The target is a bacterial anti-sigma factor antagonist.

Target sequence: MEIQEKKINDIVVLRLSGRIDAFTSEKLEEEINSIMNTGQTKFIVNFEDVNYISSSGLRVFLGAYKTLLQNKGVLRFSAMPDPVLKIFALAGFDKIFGIYPTDQKAIEDFEEPAPHRRTG

Starting binder sequence: MESEEEELKRKFEELFRELMEVFARALRKKMKEKGVFSEGERRAEERRARAQLRVRMERLLEDELDELRRERERSQ

Predicted structure:
Amino acid sequence: MEIQEKKINDIVVLRLSGRIDAFTSEKLEEEINSIMNTGQTKFIVNFEDVNYISSSGLRVFLGAYKTLLQNKGVLRFSAMPDPVLKIFALAGFDKIFGIYPTDQKAIEDFEEPAPHRRTG
Amino acid sequence: MESEEEELKRKFEELFRELMEVFARALRKKMKEKGVFSEGERRAEERRARAQLRVRMERLLEDELDELRRERERSQ
């Protein structure tokens, strides 16, 4: 499994490739935690080249979600293949997370602020 | 050997509990935003969500147990 990181404004985009299983989940968790420890709070995880995720991988993302909630951050997913999306849906992750067809769509939702109704 | 399957089952129960905590929090937040749910309606909705998640998580667990057994047979 490979992890490519880039930053777009204040958003971290992690592009994953390969299988997310018990072994590779440890590396994934370490990378996500390291980035969160630098104060980053907006994440997109691109799944375009991910072909499998185990429960260990689901647990990593649930842990990251819980941490980001405490820090007023957000975790989103993009480009998820159908087999992985079915796994997410079985675990109910589709009700927890925003899942987008592309990185760009996920980025656009960060740029549409909900608090426009009252600023003062 | 059998401890691997027991460990996986235990980790699934932990994941299930964590998921239900997240869902319950989200449900409570939604009720707060929409105003009025009775406690009876809230508990019924939570019980329904728990039952549905349990069935789906059991399916995921069985799939991973099958994969673990296949890998173990190849490793012998």

All structures here are predicted, and every statement about binding comes from evaluating their interfaces by computer, with nothing measured.

## Step 1: E18Q and L19N

In the binder's first helix, L19 rests against target L62, A91 and F93, while E18 grazes target R59, L62 and K66. What do E18Q and L19N do?

Predicted affinity falls, and the starting design stays. Q18 still brushes target R59 and L62. N19 keeps L62 and F93 and hydrogen-bonds to the backbone of A91. That bond may not repay the cost of placing an amide among nonpolar groups, though removing a negative charge near basic residues could also matter.

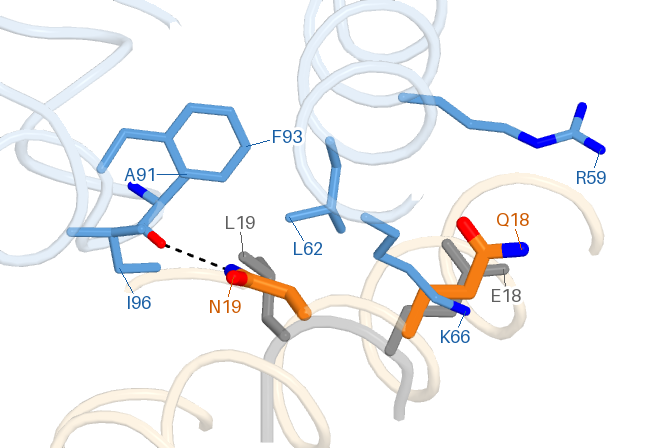
Binder L19N and E18Q near target R59, L62, K66, A91 and F93, with old side chains gray, new ones orange and target residues blue. Throughout, dashed lines are the polar contacts of just the one model drawn; the text goes by what most predictions agree on, which may be fewer bonds.

## Step 2: L8M and L60Y

Binder L8 skims target S55, and L60, in the second helix, lies against target I87 and L90. How do L8M and L60Y fare?

The pair is expected to hurt badly, and the model cannot place the binder reliably. Tyrosine's ring may be too large for the space leucine fills, but its effect cannot be separated from the methionine's.

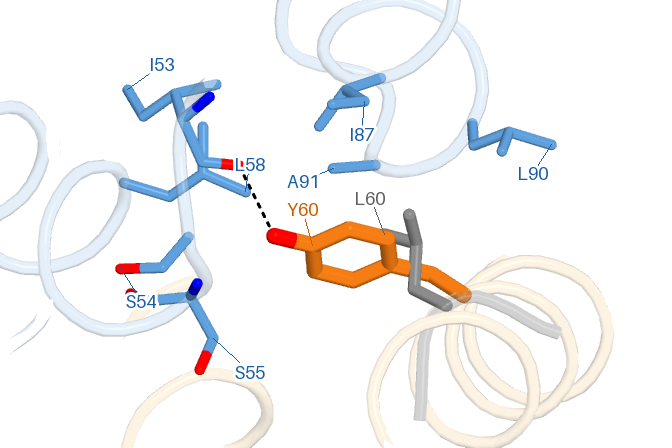
Binder L60Y with target L58, I87, L90 and A91.

## Step 3: E21F and L53S

What follows from E21F and L53S, where binder E21 lightly touches target K66 and L53 leans on target A91?

The variant is much less likely to bind, by the model, and has no dependable bound arrangement. Serine probably gives up nonpolar contact, while phenylalanine removes a charge that suits the nearby lysine. Either could be responsible.

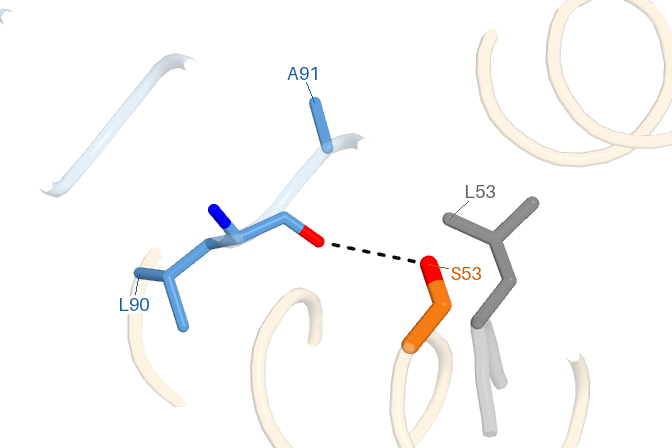
Binder L53S beside target L90 and A91.

## Step 4: R59E and E64A

Binder E64 sits against target S54 and S55, hydrogen-bonding to both the backbone and side chain of S55. Binder R59 just reaches target L90. What is the effect of R59E with E64A?

Predicted affinity falls sharply, leaving the binder's position uncertain. Alanine's side chain cannot form hydrogen bonds, which is a plausible cause, although the charge reversal at 59 may contribute.

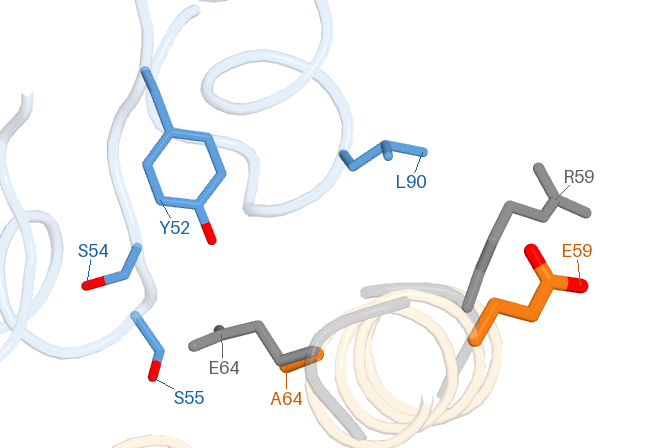
Binder E64A and R59E, laid onto the earlier pose, with target Y52, S54, S55 and L90.

## Step 5: L8E and E21K

Binder L8 and E21 make only glancing contact, with target S55 and K66 respectively. What happens with L8E and E21K?

The predicted effect is negative. E8 brushes target A22, S55 and S56, K21 finds no lasting partner, and binder E18 gains a salt bridge to target K66. These contacts do not readily explain the decline.

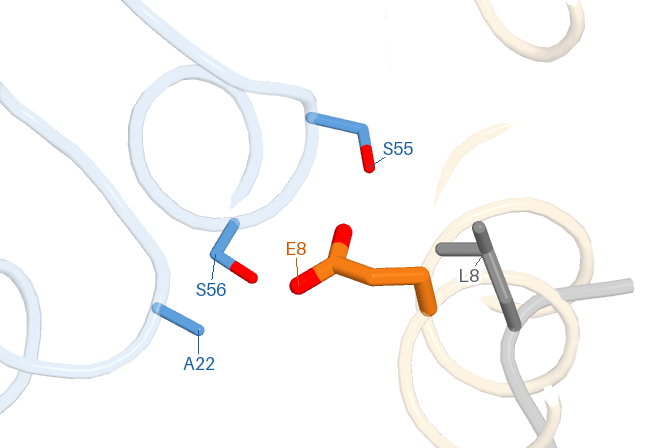
Binder L8E near target A22, S55 and S56.

## Step 6: L19Y and R59Q

What comes of L19Y and R59Q, given that binder L19 meets target L62, A91 and F93, and binder R59 grazes target L90?

The combination is predicted to be highly damaging, and no trustworthy complex emerges. Tyrosine may crowd the nonpolar patch and hold the helix away from it, though the glutamine's part is unknown.

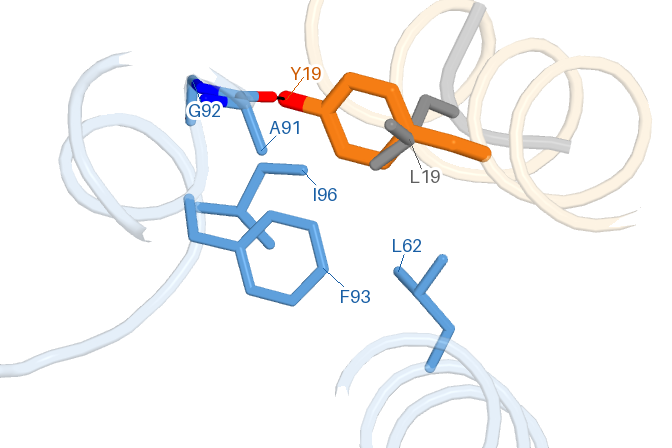
Binder L19Y with target L62, A91, G92, F93 and I96.

## Step 7: L60I and E71Q

In the second helix, binder L60 touches target I87 and L90, while E71 has no regular partner. How does the design respond to L60I and E71Q?

Predicted affinity rises, and this becomes the best design so far, carrying both replacements forward. I60 keeps target I87 and L90 and adds A91. Q71 brushes target R19, while binder F12 loosens its contact with target S55. Isoleucine branches closer to the backbone than leucine and may fit this nonpolar surface better, but the two replacements share the credit.

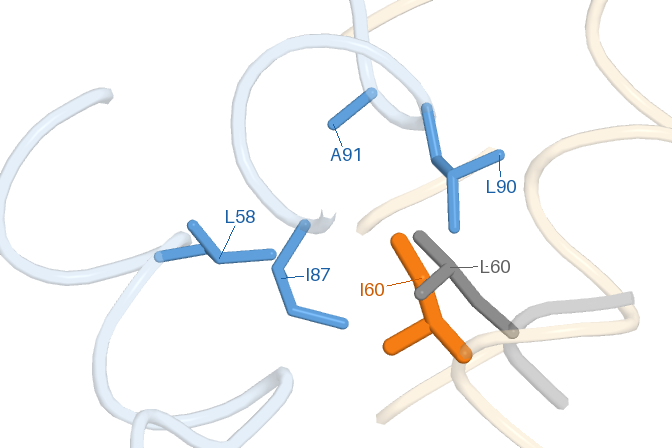
Binder L60I with target L58, I87, L90 and A91.

## Step 8: F12H and L19F

Binder F12 now only skims target S55, and L19 still rests on target L62, A91 and F93. What do F12H and L19F bring?

They are expected to hurt greatly, and the model finds no convincing placement. Phenylalanine lacks tyrosine's hydroxyl, so bulk may be the shared difficulty at 19. The more polar histidine at 12 could also be at fault.

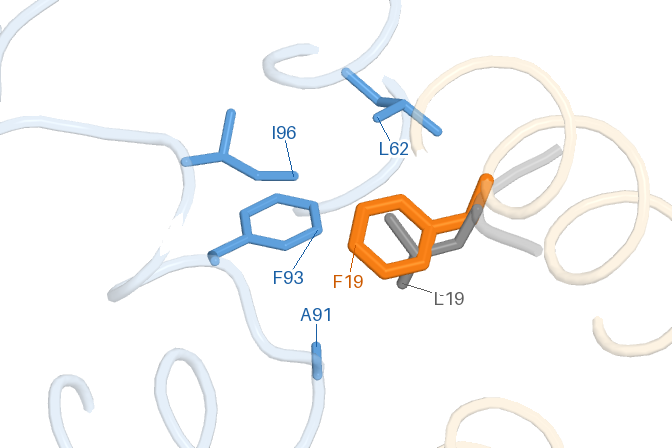
Binder L19F with target L62, A91, F93 and I96.

## Step 9: E14D and E64I

Binder E14 forms a salt bridge with target R59, and E64 lies against target S54 and S55, hydrogen-bonding to the latter. Where do E14D and E64I lead?

By the model, binding becomes far less likely, with the complex left unresolved. Aspartate keeps the charge but shortens its reach. Isoleucine, like alanine in step 4, cannot supply the side-chain hydrogen bonds, suggesting that the target's serines need a polar partner.

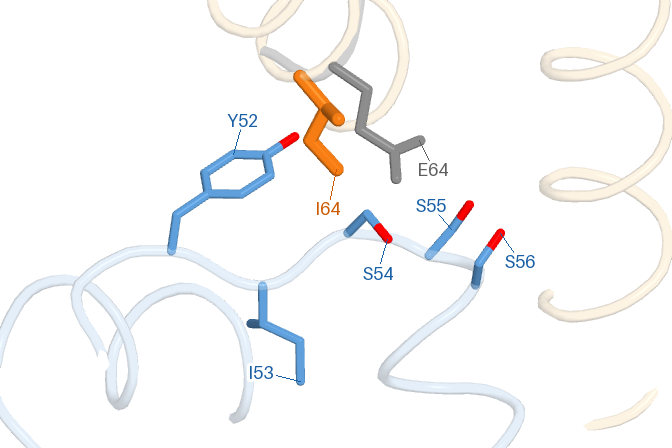
Binder E64I, laid onto the earlier pose, with target Y52, S54, S55 and S56.

## Step 10: R56V and R59D

Binder R56 and R59 both lie against target L90. R56 also hydrogen-bonds to its backbone, and each arginine is near a like charge, target K95 and K86 respectively. What results from R56V and R59D?

The predicted effect is strongly negative, and the binder's placement is unreliable. Any relief from repulsion is apparently outweighed, perhaps because the shorter side chains cover less of L90 and valine cannot make the hydrogen bond.

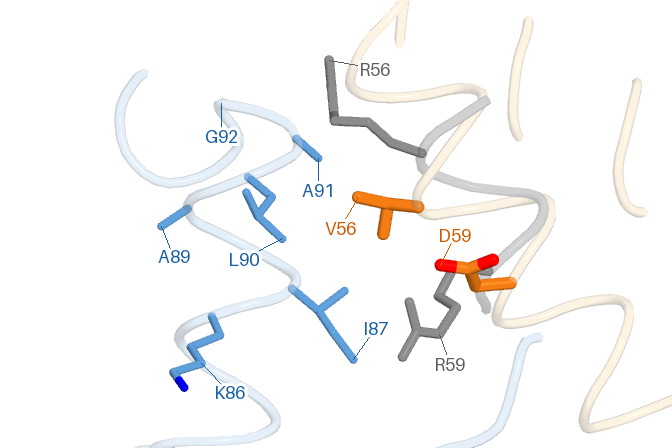
Binder R56V and R59D with target K86, I87, L90 and A91.

## Step 11: L19F and L53Y

Binder L19 and L53 reach target A91 from different helices, and L19 also touches target L62 and F93. How do L19F and L53Y perform together?

Predicted affinity drops steeply, with no credible bound structure. Every variant with a ring at 19 has now fared this way, each with a different accompanying replacement. That points toward crowding at 19, although tyrosine at 53 may add to it.

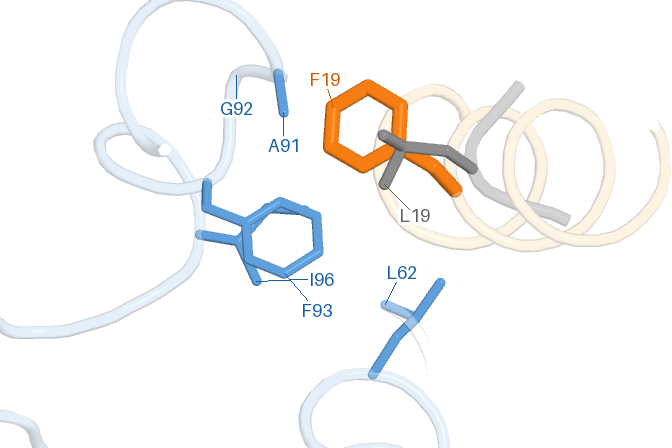
Binder L19F with target L62, A91, G92, F93 and I96.

## Step 12: L19T and F37H

Binder F37 sits in the loop between the helices without a consistent target contact, while L19 lies on target L62, A91 and F93. What changes with L19T and F37H?

The pair is predicted to be advantageous, and both replacements enter the best design so far. T19 touches the same residues only lightly, and H37 remains unengaged. Binder V22 gains contact with target K66 and I96, while binder L53 loses target A91.

A smaller residue at 19 may let the helix settle differently. Size cannot be the whole explanation, since asparagine accompanied a decline in step 1. Threonine's methyl group may suit the patch better, or the loop replacement may contribute.

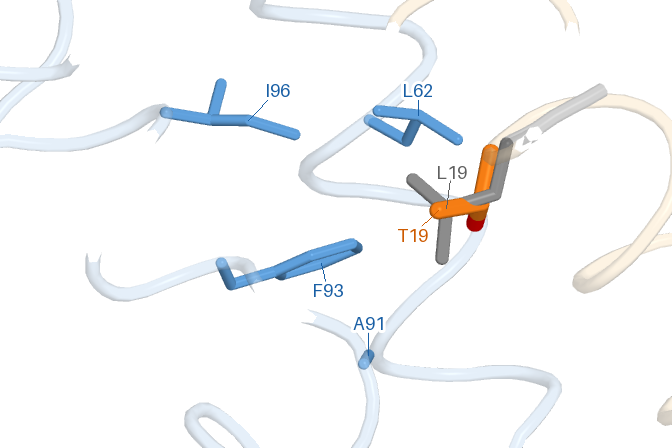
Binder L19T with target L62, A91, F93 and I96.

## Step 13: I60T and E67R

Binder I60 covers target I87, L90 and A91, and E67 grazes target Y52. What do I60T and E67R do to the design?

They are expected to hurt severely. The binder shifts, T60 keeps only target L90, and R67 has no stable partner. Binder F12 now meets target S55, L58 and I87, but binder F23 loses target G92, M57 loses target A91, and R56 loses its hydrogen bond. Threonine branches like isoleucine yet is smaller and polar, so it probably anchors the helix less well. The charge reversal at 67 may also play a part.

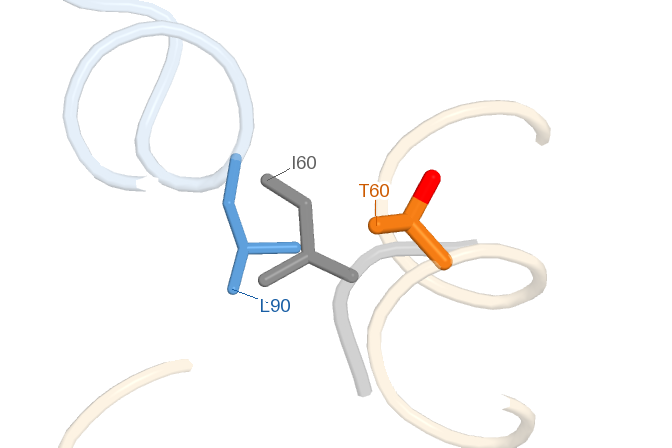
Binder I60T beside target L90, with the old binder laid onto the new pose.

## Step 14: L15A and I60M

Binder L15 nestles against target S55, L58 and R59, while I60 meets target I87, L90 and A91. How does pairing L15A with I60M turn out?

The model makes this variant much less likely to bind and cannot settle on a position for it. Alanine probably leaves a gap under the first helix, while flexible methionine may fit less snugly under the second.

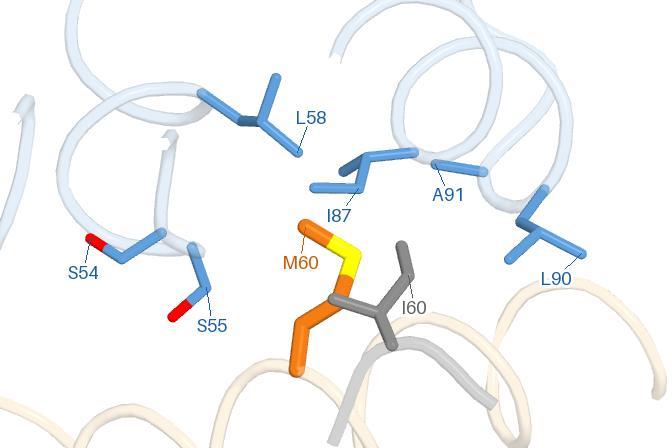
Binder I60M with target S55, L58, I87, L90 and A91.

## Step 15: E14D and F23V

Binder E14 lies along target R59 in a salt bridge, and F23 rests on target G92 and I96. What is the outcome of E14D and F23V?

Predicted affinity falls. D14 keeps the salt bridge without the close packing, V23 no longer holds a target contact, and binder L53 regains target A91. Losing the ring's broad surface is a likely cause. The bridge's survival also suggests that E64I was the larger problem in step 9, though the background has since changed.

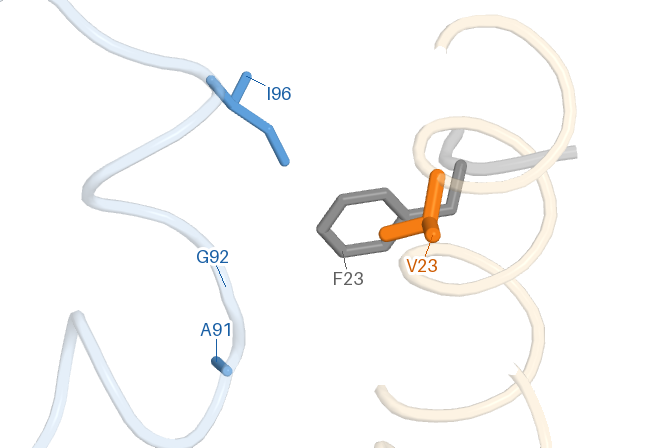
Binder F23V with target A91, G92 and I96.

## Step 16: R56G and I60M

Binder R56 lies against target L90 and hydrogen-bonds to its backbone, while I60 touches target I87, L90 and A91. What happens under R56G and I60M?

The predicted effect is negative. G56 only grazes target L90, and M60 trades target I87 for L58. Binder F12 gains target S55, T19 gains target F93, and F23 moves from target G92 to K95. The lost hydrogen bond and glycine's poor support of helices may both matter. Step 14 also contains I60M and fares worse, suggesting that L15A costs more than R56G.

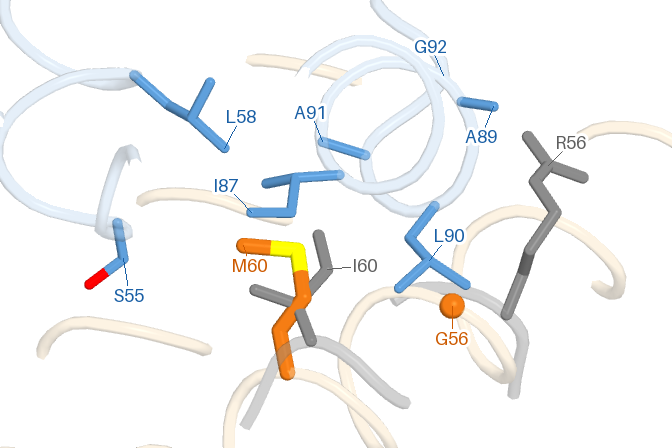
Binder I60M and R56G with target L58, I87, L90 and A91.

## Step 17: E7A and A26L

Neither E7 nor A26, both in the binder's first helix, touches the target consistently. What do E7A and A26L change?

They are expected to help, and both are kept. A7 still has no partner, while L26 just reaches target I96. Leucine may extend the nonpolar contact beside binder F23, but so light a touch explains the gain only in part.

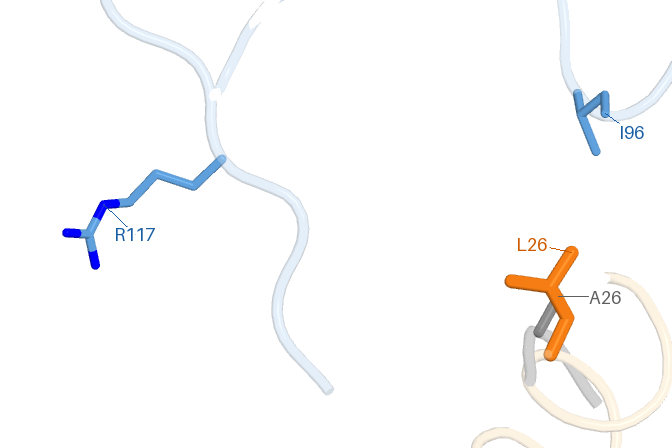
Binder A26L with target I96 and R117.

## What the predictions favor

The design from step 17 is the best overall, carrying E7A, L19T, A26L, F37H, L60I and E71Q. Its interface is modelled with confidence, and its predicted binding is far better than the starting design's.

Final binder sequence: MESEEEALKRKFEELFRETMEVFARLLRKKMKEKGVHSEGERRAEERRARAQLRVRMERILEDELDELRRQRERSQ

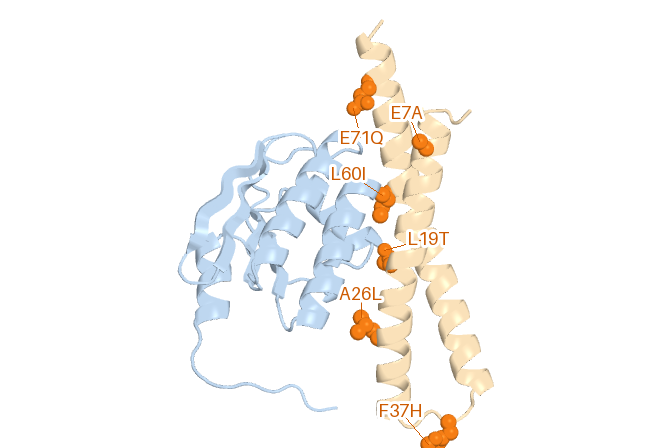
The final complex, with the target pale blue, the binder pale orange and side chains that differ from the start as orange spheres.

Because replacements come in pairs, preferences at single positions are inferences. The predictions favor well-fitted nonpolar side chains on both helices. Binder I60 covers target L58, I87, L90 and A91, with binder L53 and M57 also meeting A91. Binder L15 lies against target S55, L58 and R59, V22 against target L62, Y65 and K66, and F23 against target G92 and I96. At binder position 19, compact threonine appears to suit best.

Around this core, the predictions favor long charged side chains. Binder E64 hydrogen-bonds to target S55, and binder R56 to the backbone of target L90, which binder R59 also touches. Binder E14 and E18 form salt bridges with target R59, as binder E67 does with target R19.

The changes to avoid in the binder, by these predictions, are aromatic rings at 19 or 60, smaller side chains at 15, 23, 53, 56 or 60, a nonpolar residue at 64, and charge reversals at 59 or 67.